# Substitutions in a nanobody designed against a RelE/ParE family toxin

Target, a type II toxin-antitoxin system RelE/ParE family toxin from Bacillota: MQTPENASGQLDRLEACIMDLAHMPKRYRQYELEPWKSRGLRVAPVDNYLVLYIPDDDTQVVTIIRVMYGGRDVDTQLNRFTKTK

Starting binder, a 124-residue nanobody (VHH): QVQLQESGGGLVQAGGSLRLSCTTSGRTHNLKILSWFRQAPGEEREFVGAIDMGGRIKYYADSVKGRFTISRDNAKNTFYLQMNSLKTEDTAVYYCAAGRSLLYAGQKEDAKYWGQGTQVTVSS

Predicted starting complex, target first:
Amino acid sequence: MQTPENASGQLDRLEACIMDLAHMPKRYRQYELEPWKSRGLRVAPVDNYLVLYIPDDDTQVVTIIRVMYGGRDVDTQLNRFTKTK
Amino acid sequence: QVQLQESGGGLVQAGGSLRLSCTTSGRTHNLKILSWFRQAPGEEREFVGAIDMGGRIKYYADSVKGRFTISRDNAKNTFYLQMNSLKTEDTAVYYCAAGRSLLYAGQKEDAKYWGQGTQVTVSS
């Protein structure tokens, strides 16, 4: 069953997902590749978007790393931004 | 309708730390995001980081990730920018801002309300 596809509706659902991520933040799959796996990176699919985030259970805070349109080449896009510490 | 006031700016040596505060007041029920931006002389105002009104969703610019931490104390209507490992490149006027969209948190055009700014100067 398809949901309606308009830009406003998808953005509303995306924002709602982001707002709700701190509630049960480990319900979405963990990213498989290092260094992101060890850092706790998770991937939440929302329509045609992926929300990449890192939850911190000790503080109940979620850090949004990226919001990507489309699911292809996540590894490539993350490798562009793997320059940390 | 919404007032923002920064404090805590000053002069600090490279490698040092500084904590900025932003106090919010007024009609905040329609706001979703509280942000820090900064502007160096001759540059455009750039995003530093943001936190949602509930204090649980955070965003950071790549240039400050790992060094800066944003947090919020809902009981005090105050949010903070803890700046560690400061570099001379962090020298700027820092502004707090408030807006209505989590999706556009890093865009200065989405910010509805701005503070007056506080100077941070990092000396070598």

The target site combined a strand, Q60 to R66, with a neighboring helix bearing the acidic E15 among the nonpolar L11, L14, I18, M19 and L21. A22 lay in the loop just beyond. Residues are numbered sequentially along each chain, without an antibody numbering scheme.

In the starting design, the binder's CDR2 ran alongside the strand, with R56 and K58 hydrogen bonded to it through the backbone and I57 and Y59 resting against target I64. From the binder's framework, Y60 contacted target T63 and D62 formed a salt bridge with target R66. At the helix, L102 and L103 of CDR3 covered nonpolar residues, and K32 of CDR1 formed a salt bridge with target E15. All structures and all gains, losses or ties in binding were computed rather than measured.

## Trial 1: K32N/Y59D

The computed call for K32N/Y59D was far worse than for the starting design, which remained the current lead. No reliable binding position emerged. Asparagine removed the charge that had paired with target E15, while aspartate put a charge where an aromatic ring had covered target I64. Either change could have been responsible.

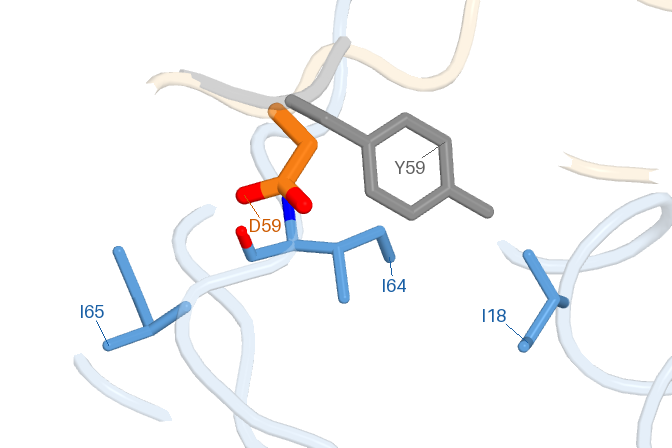
Y59D, overlaid on the earlier pose near target I18, I64 and I65, with the old side chain gray, the new one orange and target residues blue. Only one of the repeated predictions is pictured each time, with dashes for its possible hydrogen bonds; the description keeps to bonds found in a majority of the models.

## Trial 2: K32N/I57M

The K32N/I57M variant's predicted affinity for the target decreased sharply. Its placement was too uncertain for new contacts to be assigned. Methionine kept position 57 nonpolar but replaced the branched side chain beside target I64 with a longer, flexible one, and the charge facing target E15 was again removed.

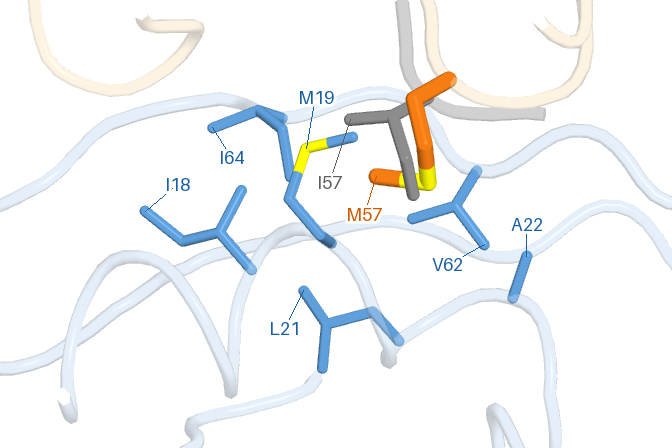
I57M beside target I18, M19, L21, A22, V62 and I64.

## Trial 3: K32N/I57K

K32N/I57K was expected to weaken binding greatly, and the complex again could not be modelled with confidence. Lysine was plausibly a poor partner for the nonpolar target I64, since burying a charge is costly. K32N was common to all three losses so far, but its own effect was never isolated.

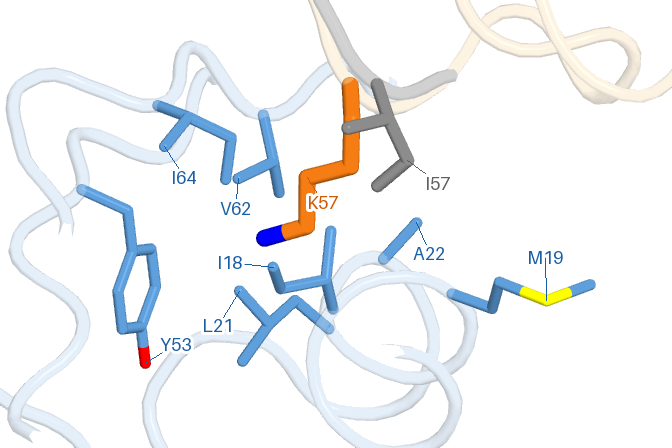
I57K, overlaid on the earlier pose near target I18, M19, L21, A22, V62 and I64.

## Trial 4: R56G/Q107I

R56G/Q107I was predicted to be strongly unfavorable for binding. Binder R56 had rested against target A22 and bonded to the V62 backbone, whereas Q107 in CDR3 had no lasting contact. The variant lacked a dependable pose, and the earlier contacts did not explain so large a loss.

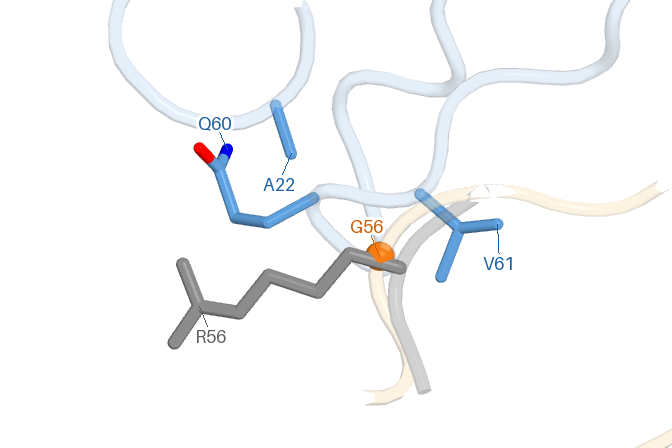
R56G near target A22, Q60 and V61.

## Trial 5: R56T/I57Y

The R56T/I57Y substitutions greatly reduced modelled affinity for the target, and no clear binding mode was found. Threonine shortened the side chain next to target A22, and tyrosine introduced a bulky ring where isoleucine had met target I64. Crowding at position 57 was one possible cause, although the two effects could not be separated.

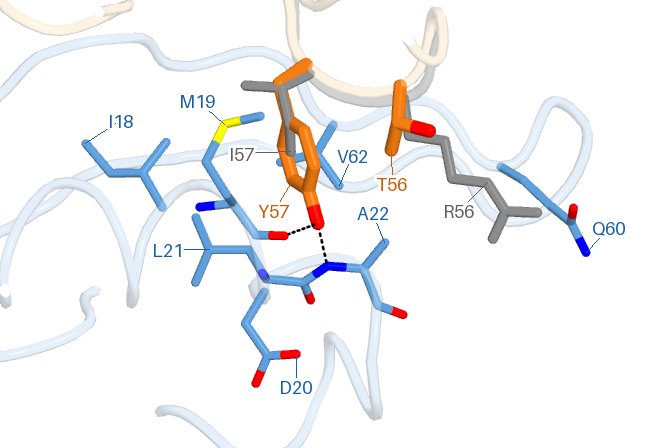
R56T/I57Y near target I18, M19, L21, A22, Q60 and V62.

## Trial 6: L102F/Y104K

For L102F/Y104K, the computed call was better, and the variant became the current lead. Binder L102 had lain against target E15 and M19. F102 kept the backbone hydrogen bond to E15 and contacted target I18, M19 and I64, suggesting that the larger ring bridged the nonpolar surfaces of helix and strand. Binder Y104 had only grazed target L11, and K104 made no persistent contact, though a contribution from it could not be excluded.

Elsewhere, binder I33 and D52 gained contact with target M19, and binder S101 formed a hydrogen bond to E15. The K32 salt bridge disappeared, so it was evidently dispensable in this design.

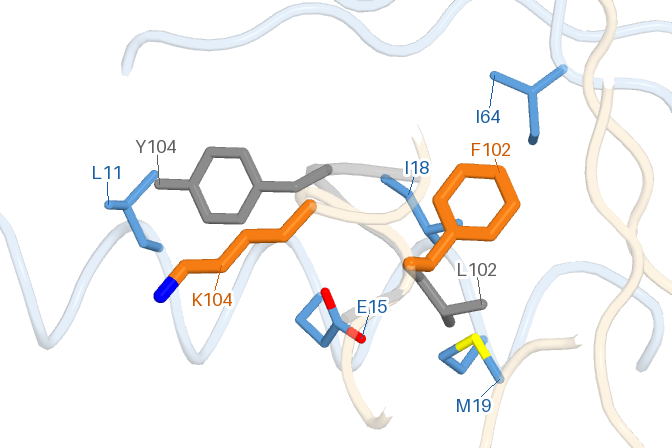
L102F/Y104K with target L11, E15, I18, M19 and I64.

## Trial 7: S101H/L103V

The S101H/L103V variant's predicted affinity was roughly maintained, and the current lead was kept. H101 only brushed target E15, losing the serine's hydrogen bond. V103 retained contact with target L14 and E15, including its backbone hydrogen bond, but no longer reached L11. Binder I33 also lost contact with target M19. This edge of the interface appeared tolerant of modest changes.

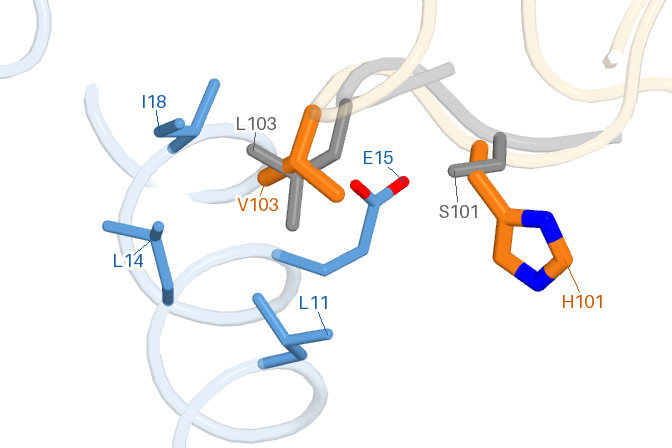
S101H/L103V with target L11, L14, E15 and I18.

## Trial 8: Y59V/F102H

Y59V/F102H was expected to weaken binding severely, and the variant could not be placed reliably. Both original residues had touched target I64, with F102 also covering I18 and M19. The smaller, more polar histidine ring probably suited that hydrophobic patch poorly, although position 59 lost bulk at the same time.

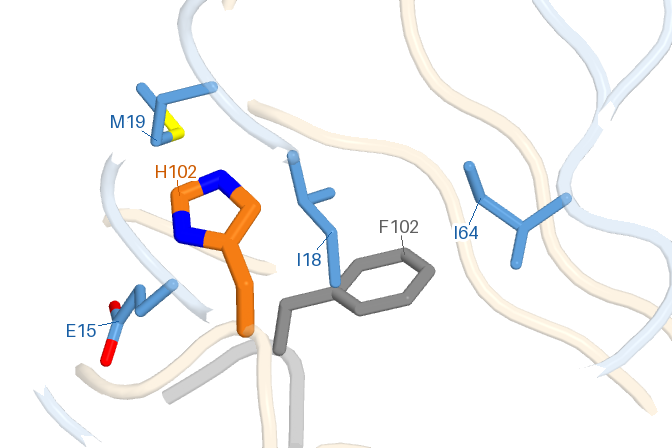
F102H near target E15, I18, M19 and I64.

## Trial 9: I57A/K58Y

I57A/K58Y was computed to be highly unfavorable for binding, and the binder adopted a different pose. I57 had pressed against target A22 and I64, whereas A57 only skimmed A22 and Q60. The backbone hydrogen bonds of position 58 moved from target V62 and I64 to Q60 and V62, and its contact with V61 was lost. CDR2 thus appeared to have slipped along the strand, perhaps because alanine was too small to anchor it or tyrosine fitted poorly.

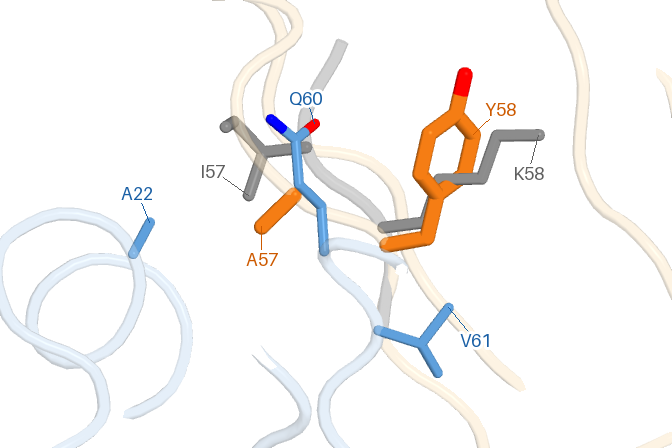
I57A/K58Y near target A22, Q60 and V61, with the earlier binder overlaid on the variant's pose.

## Trial 10: R56S/Y59M

The R56S/Y59M substitutions were about neutral with respect to predicted affinity and were not carried forward. S56 lost contact with target A22 but kept the backbone bond to V62, and M59 took over the tyrosine's contact with target I64. Binder I33 no longer met target M19. Neither arginine at 56 nor an aromatic ring at 59 seemed essential here.

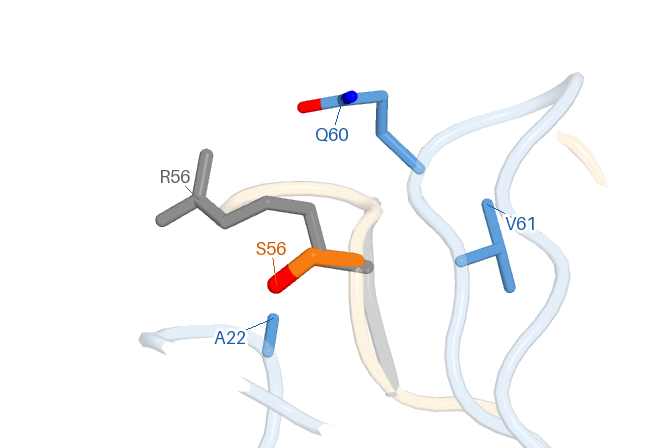
R56S beside target A22, Q60 and V61.

## Trial 11: K58V/Q107I

The computed call for K58V/Q107I was better, making it the current lead with L102F/Y104K retained. V58 preserved the backbone bonds to target V62 and I64 and the contact with V61, and it also reached T63. Valine is β-branched and favors extended backbones, which may have suited pairing with the target strand.

Position 107 had no lasting contact before or after, and binder I33 lost its contact with target M19. The structure therefore pointed toward K58V, but no variant isolated it.

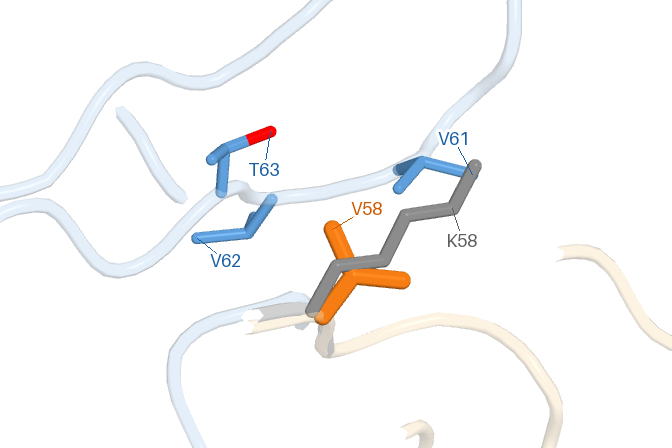
K58V against target V61, V62 and T63.

## Trial 12: R56Y/V58F

The R56Y/V58F variant's modelled affinity decreased. Y56 still touched target A22 but lacked the arginine's hydrogen bond to the Q60 backbone, and F58 kept target V61 while losing T63. Strand pairing survived, yet the intervening I57 lost contact with target L21 and A22. The flanking rings may have disturbed how this segment was seated.

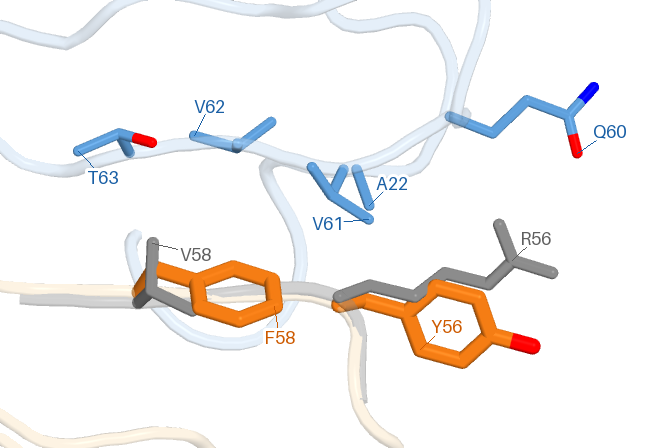
R56Y/V58F with target A22, Q60, V61, V62 and T63.

## Trial 13: R56T/Y59V

R56T/Y59V was expected to leave binding about as it was, and the current lead stood. T56 kept the contact with target A22 and the backbone bond to V62 but lost the bond to Q60, while V59 still met target I64. Binder I57 gained contact with target M19, and binder L103 lost its backbone bond to E15. Tolerance of both substitutions cast suspicion on I57Y in trial 5 and F102H in trial 8, although those backgrounds differed.

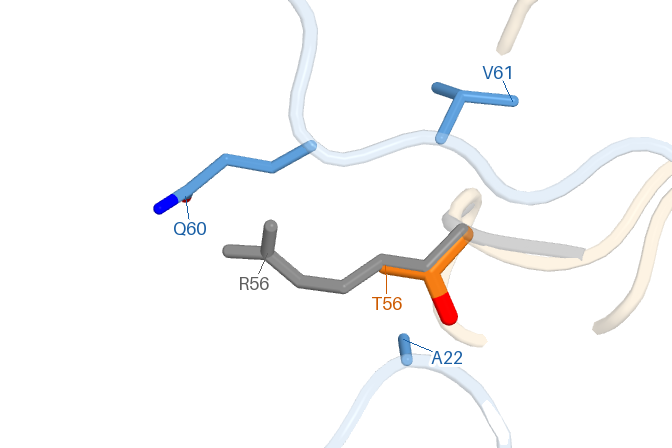
R56T near target A22, Q60 and V61.

## Trial 14: I57L/Y59F

I57L/Y59F was predicted to be unfavorable for binding. L57 retained target V62 and I64 but exchanged L21 and A22 for I18 and M19, and binder D52 lost contact with M19. F59 met target I64 as tyrosine had. Because position 59 had accepted other nonpolar residues, the altered branching at 57 was the likelier cause.

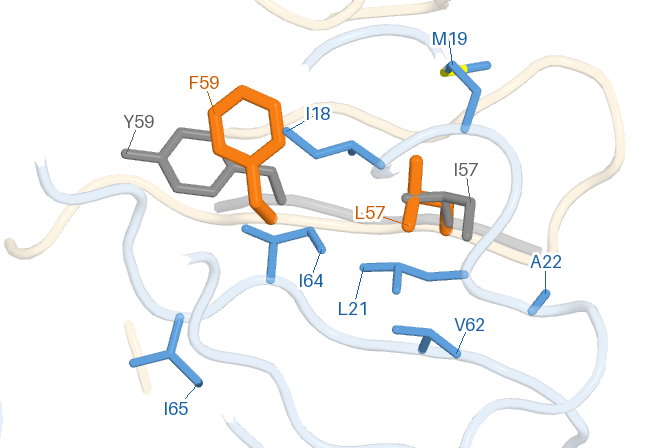
I57L/Y59F with target I18, M19, L21, A22, V62, I64 and I65.

## Trial 15: F102E/L103R

The F102E/L103R substitutions drastically reduced computed affinity. The original pair had covered target L11, L14, I18, M19 and I64 and bonded to E15 through the backbone. Neither replacement held a stable contact, and the pose changed. Charged groups were presumably too costly to bury on this surface, and target E15 may also have repelled the new glutamate.

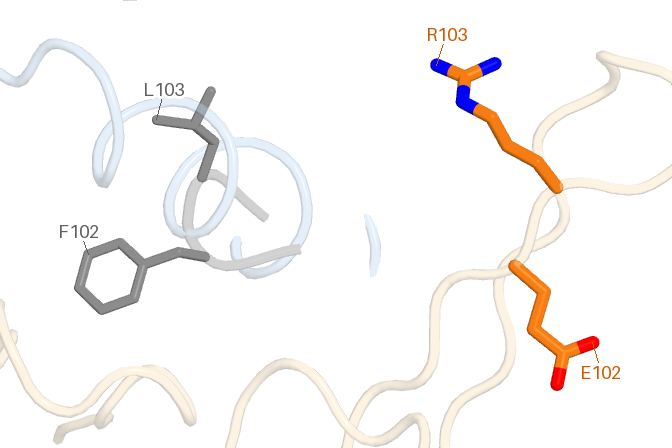
F102E/L103R, with the earlier binder overlaid on the variant's pose.

## Trial 16: R56G/K108P

For R56G/K108P, the computed call was no appreciable difference, so the current lead was unchanged. G56 gave up the contacts with target A22 and Q60 but kept the backbone bond to V62. Position 108 in CDR3 had no persistent contact in either form. G56 and I107 had fared very badly together in trial 4, so the substitutions adopted since, or P108 itself, may have made them tolerable.

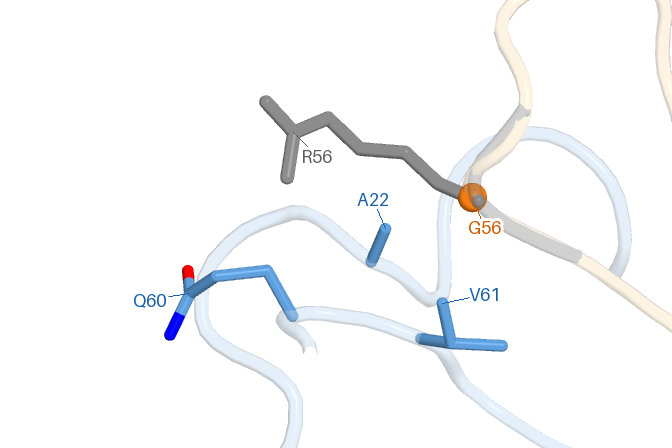
R56G beside target A22, Q60 and V61.

## Trial 17: K32H/V58G

The K32H/V58G variant's predicted affinity decreased. G58 maintained the backbone bonds to the strand but had no side chain to cover target V61 and T63. Binder R56 lost its bond to target Q60, while I33 regained target M19. Position 32 was peripheral, with lysine grazing target E15 and M19 and histidine only M19. Lost surface contact and added flexibility at 58 offered the more plausible explanation.

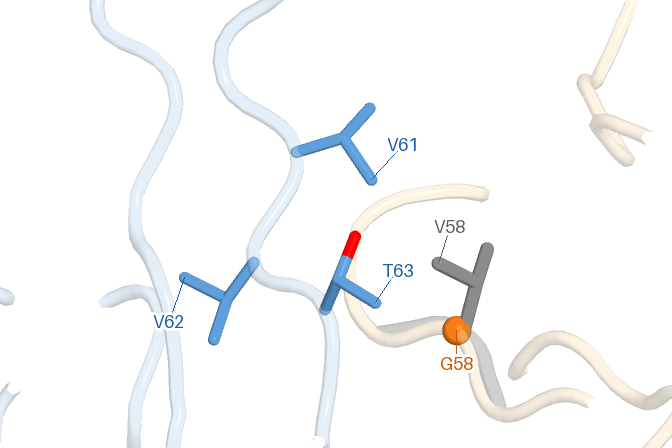
V58G beside target V61, V62 and T63.

## The final design and what the target favors

The best design was the lead from trial 11, carrying K58V/L102F/Y104K/Q107I. It was predicted to bind far better than the starting nanobody.

Final sequence: QVQLQESGGGLVQAGGSLRLSCTTSGRTHNLKILSWFRQAPGEEREFVGAIDMGGRIVYYADSVKGRFTISRDNAKNTFYLQMNSLKTEDTAVYYCAAGRSFLKAGIKEDAKYWGQGTQVTVSS

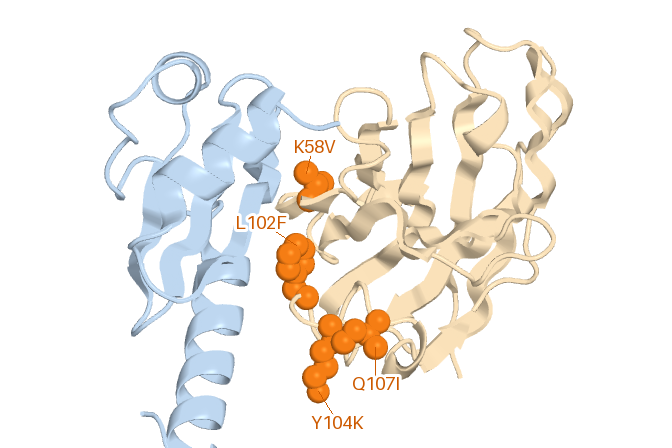
The final complex, with the target pale blue, the binder pale orange and side chains that differ from the start shown as orange spheres.

The predictions favored a binder that paired its CDR2 backbone with target V62 and I64 and covered the adjoining helix with nonpolar CDR3 side chains. Binder positions 57, 58, 102 and 103 appeared to carry the interface. Isoleucine was preferred at 57, where every variant with a replacement, even leucine, fared worse. Position 58 favored a compact, β-branched valine across target V61 and T63. Phenylalanine suited 102, between target I18, M19 and I64, and either leucine or valine served at 103. Hydrogen bonds from CDR3 to target E15 and the salt bridge from binder D62 to target R66 bordered this core, although D62 was never varied.

In the improved designs, position 56 accepted small residues that kept its backbone bond, and 59 accepted methionine or valine. The predictions disfavored variants with charge at 57, 59, 102 or 103, histidine at 102, an aromatic ring or glycine at 58, and, in the starting background, asparagine at 32. Because substitutions were always made in pairs, these single-position preferences remain inferences.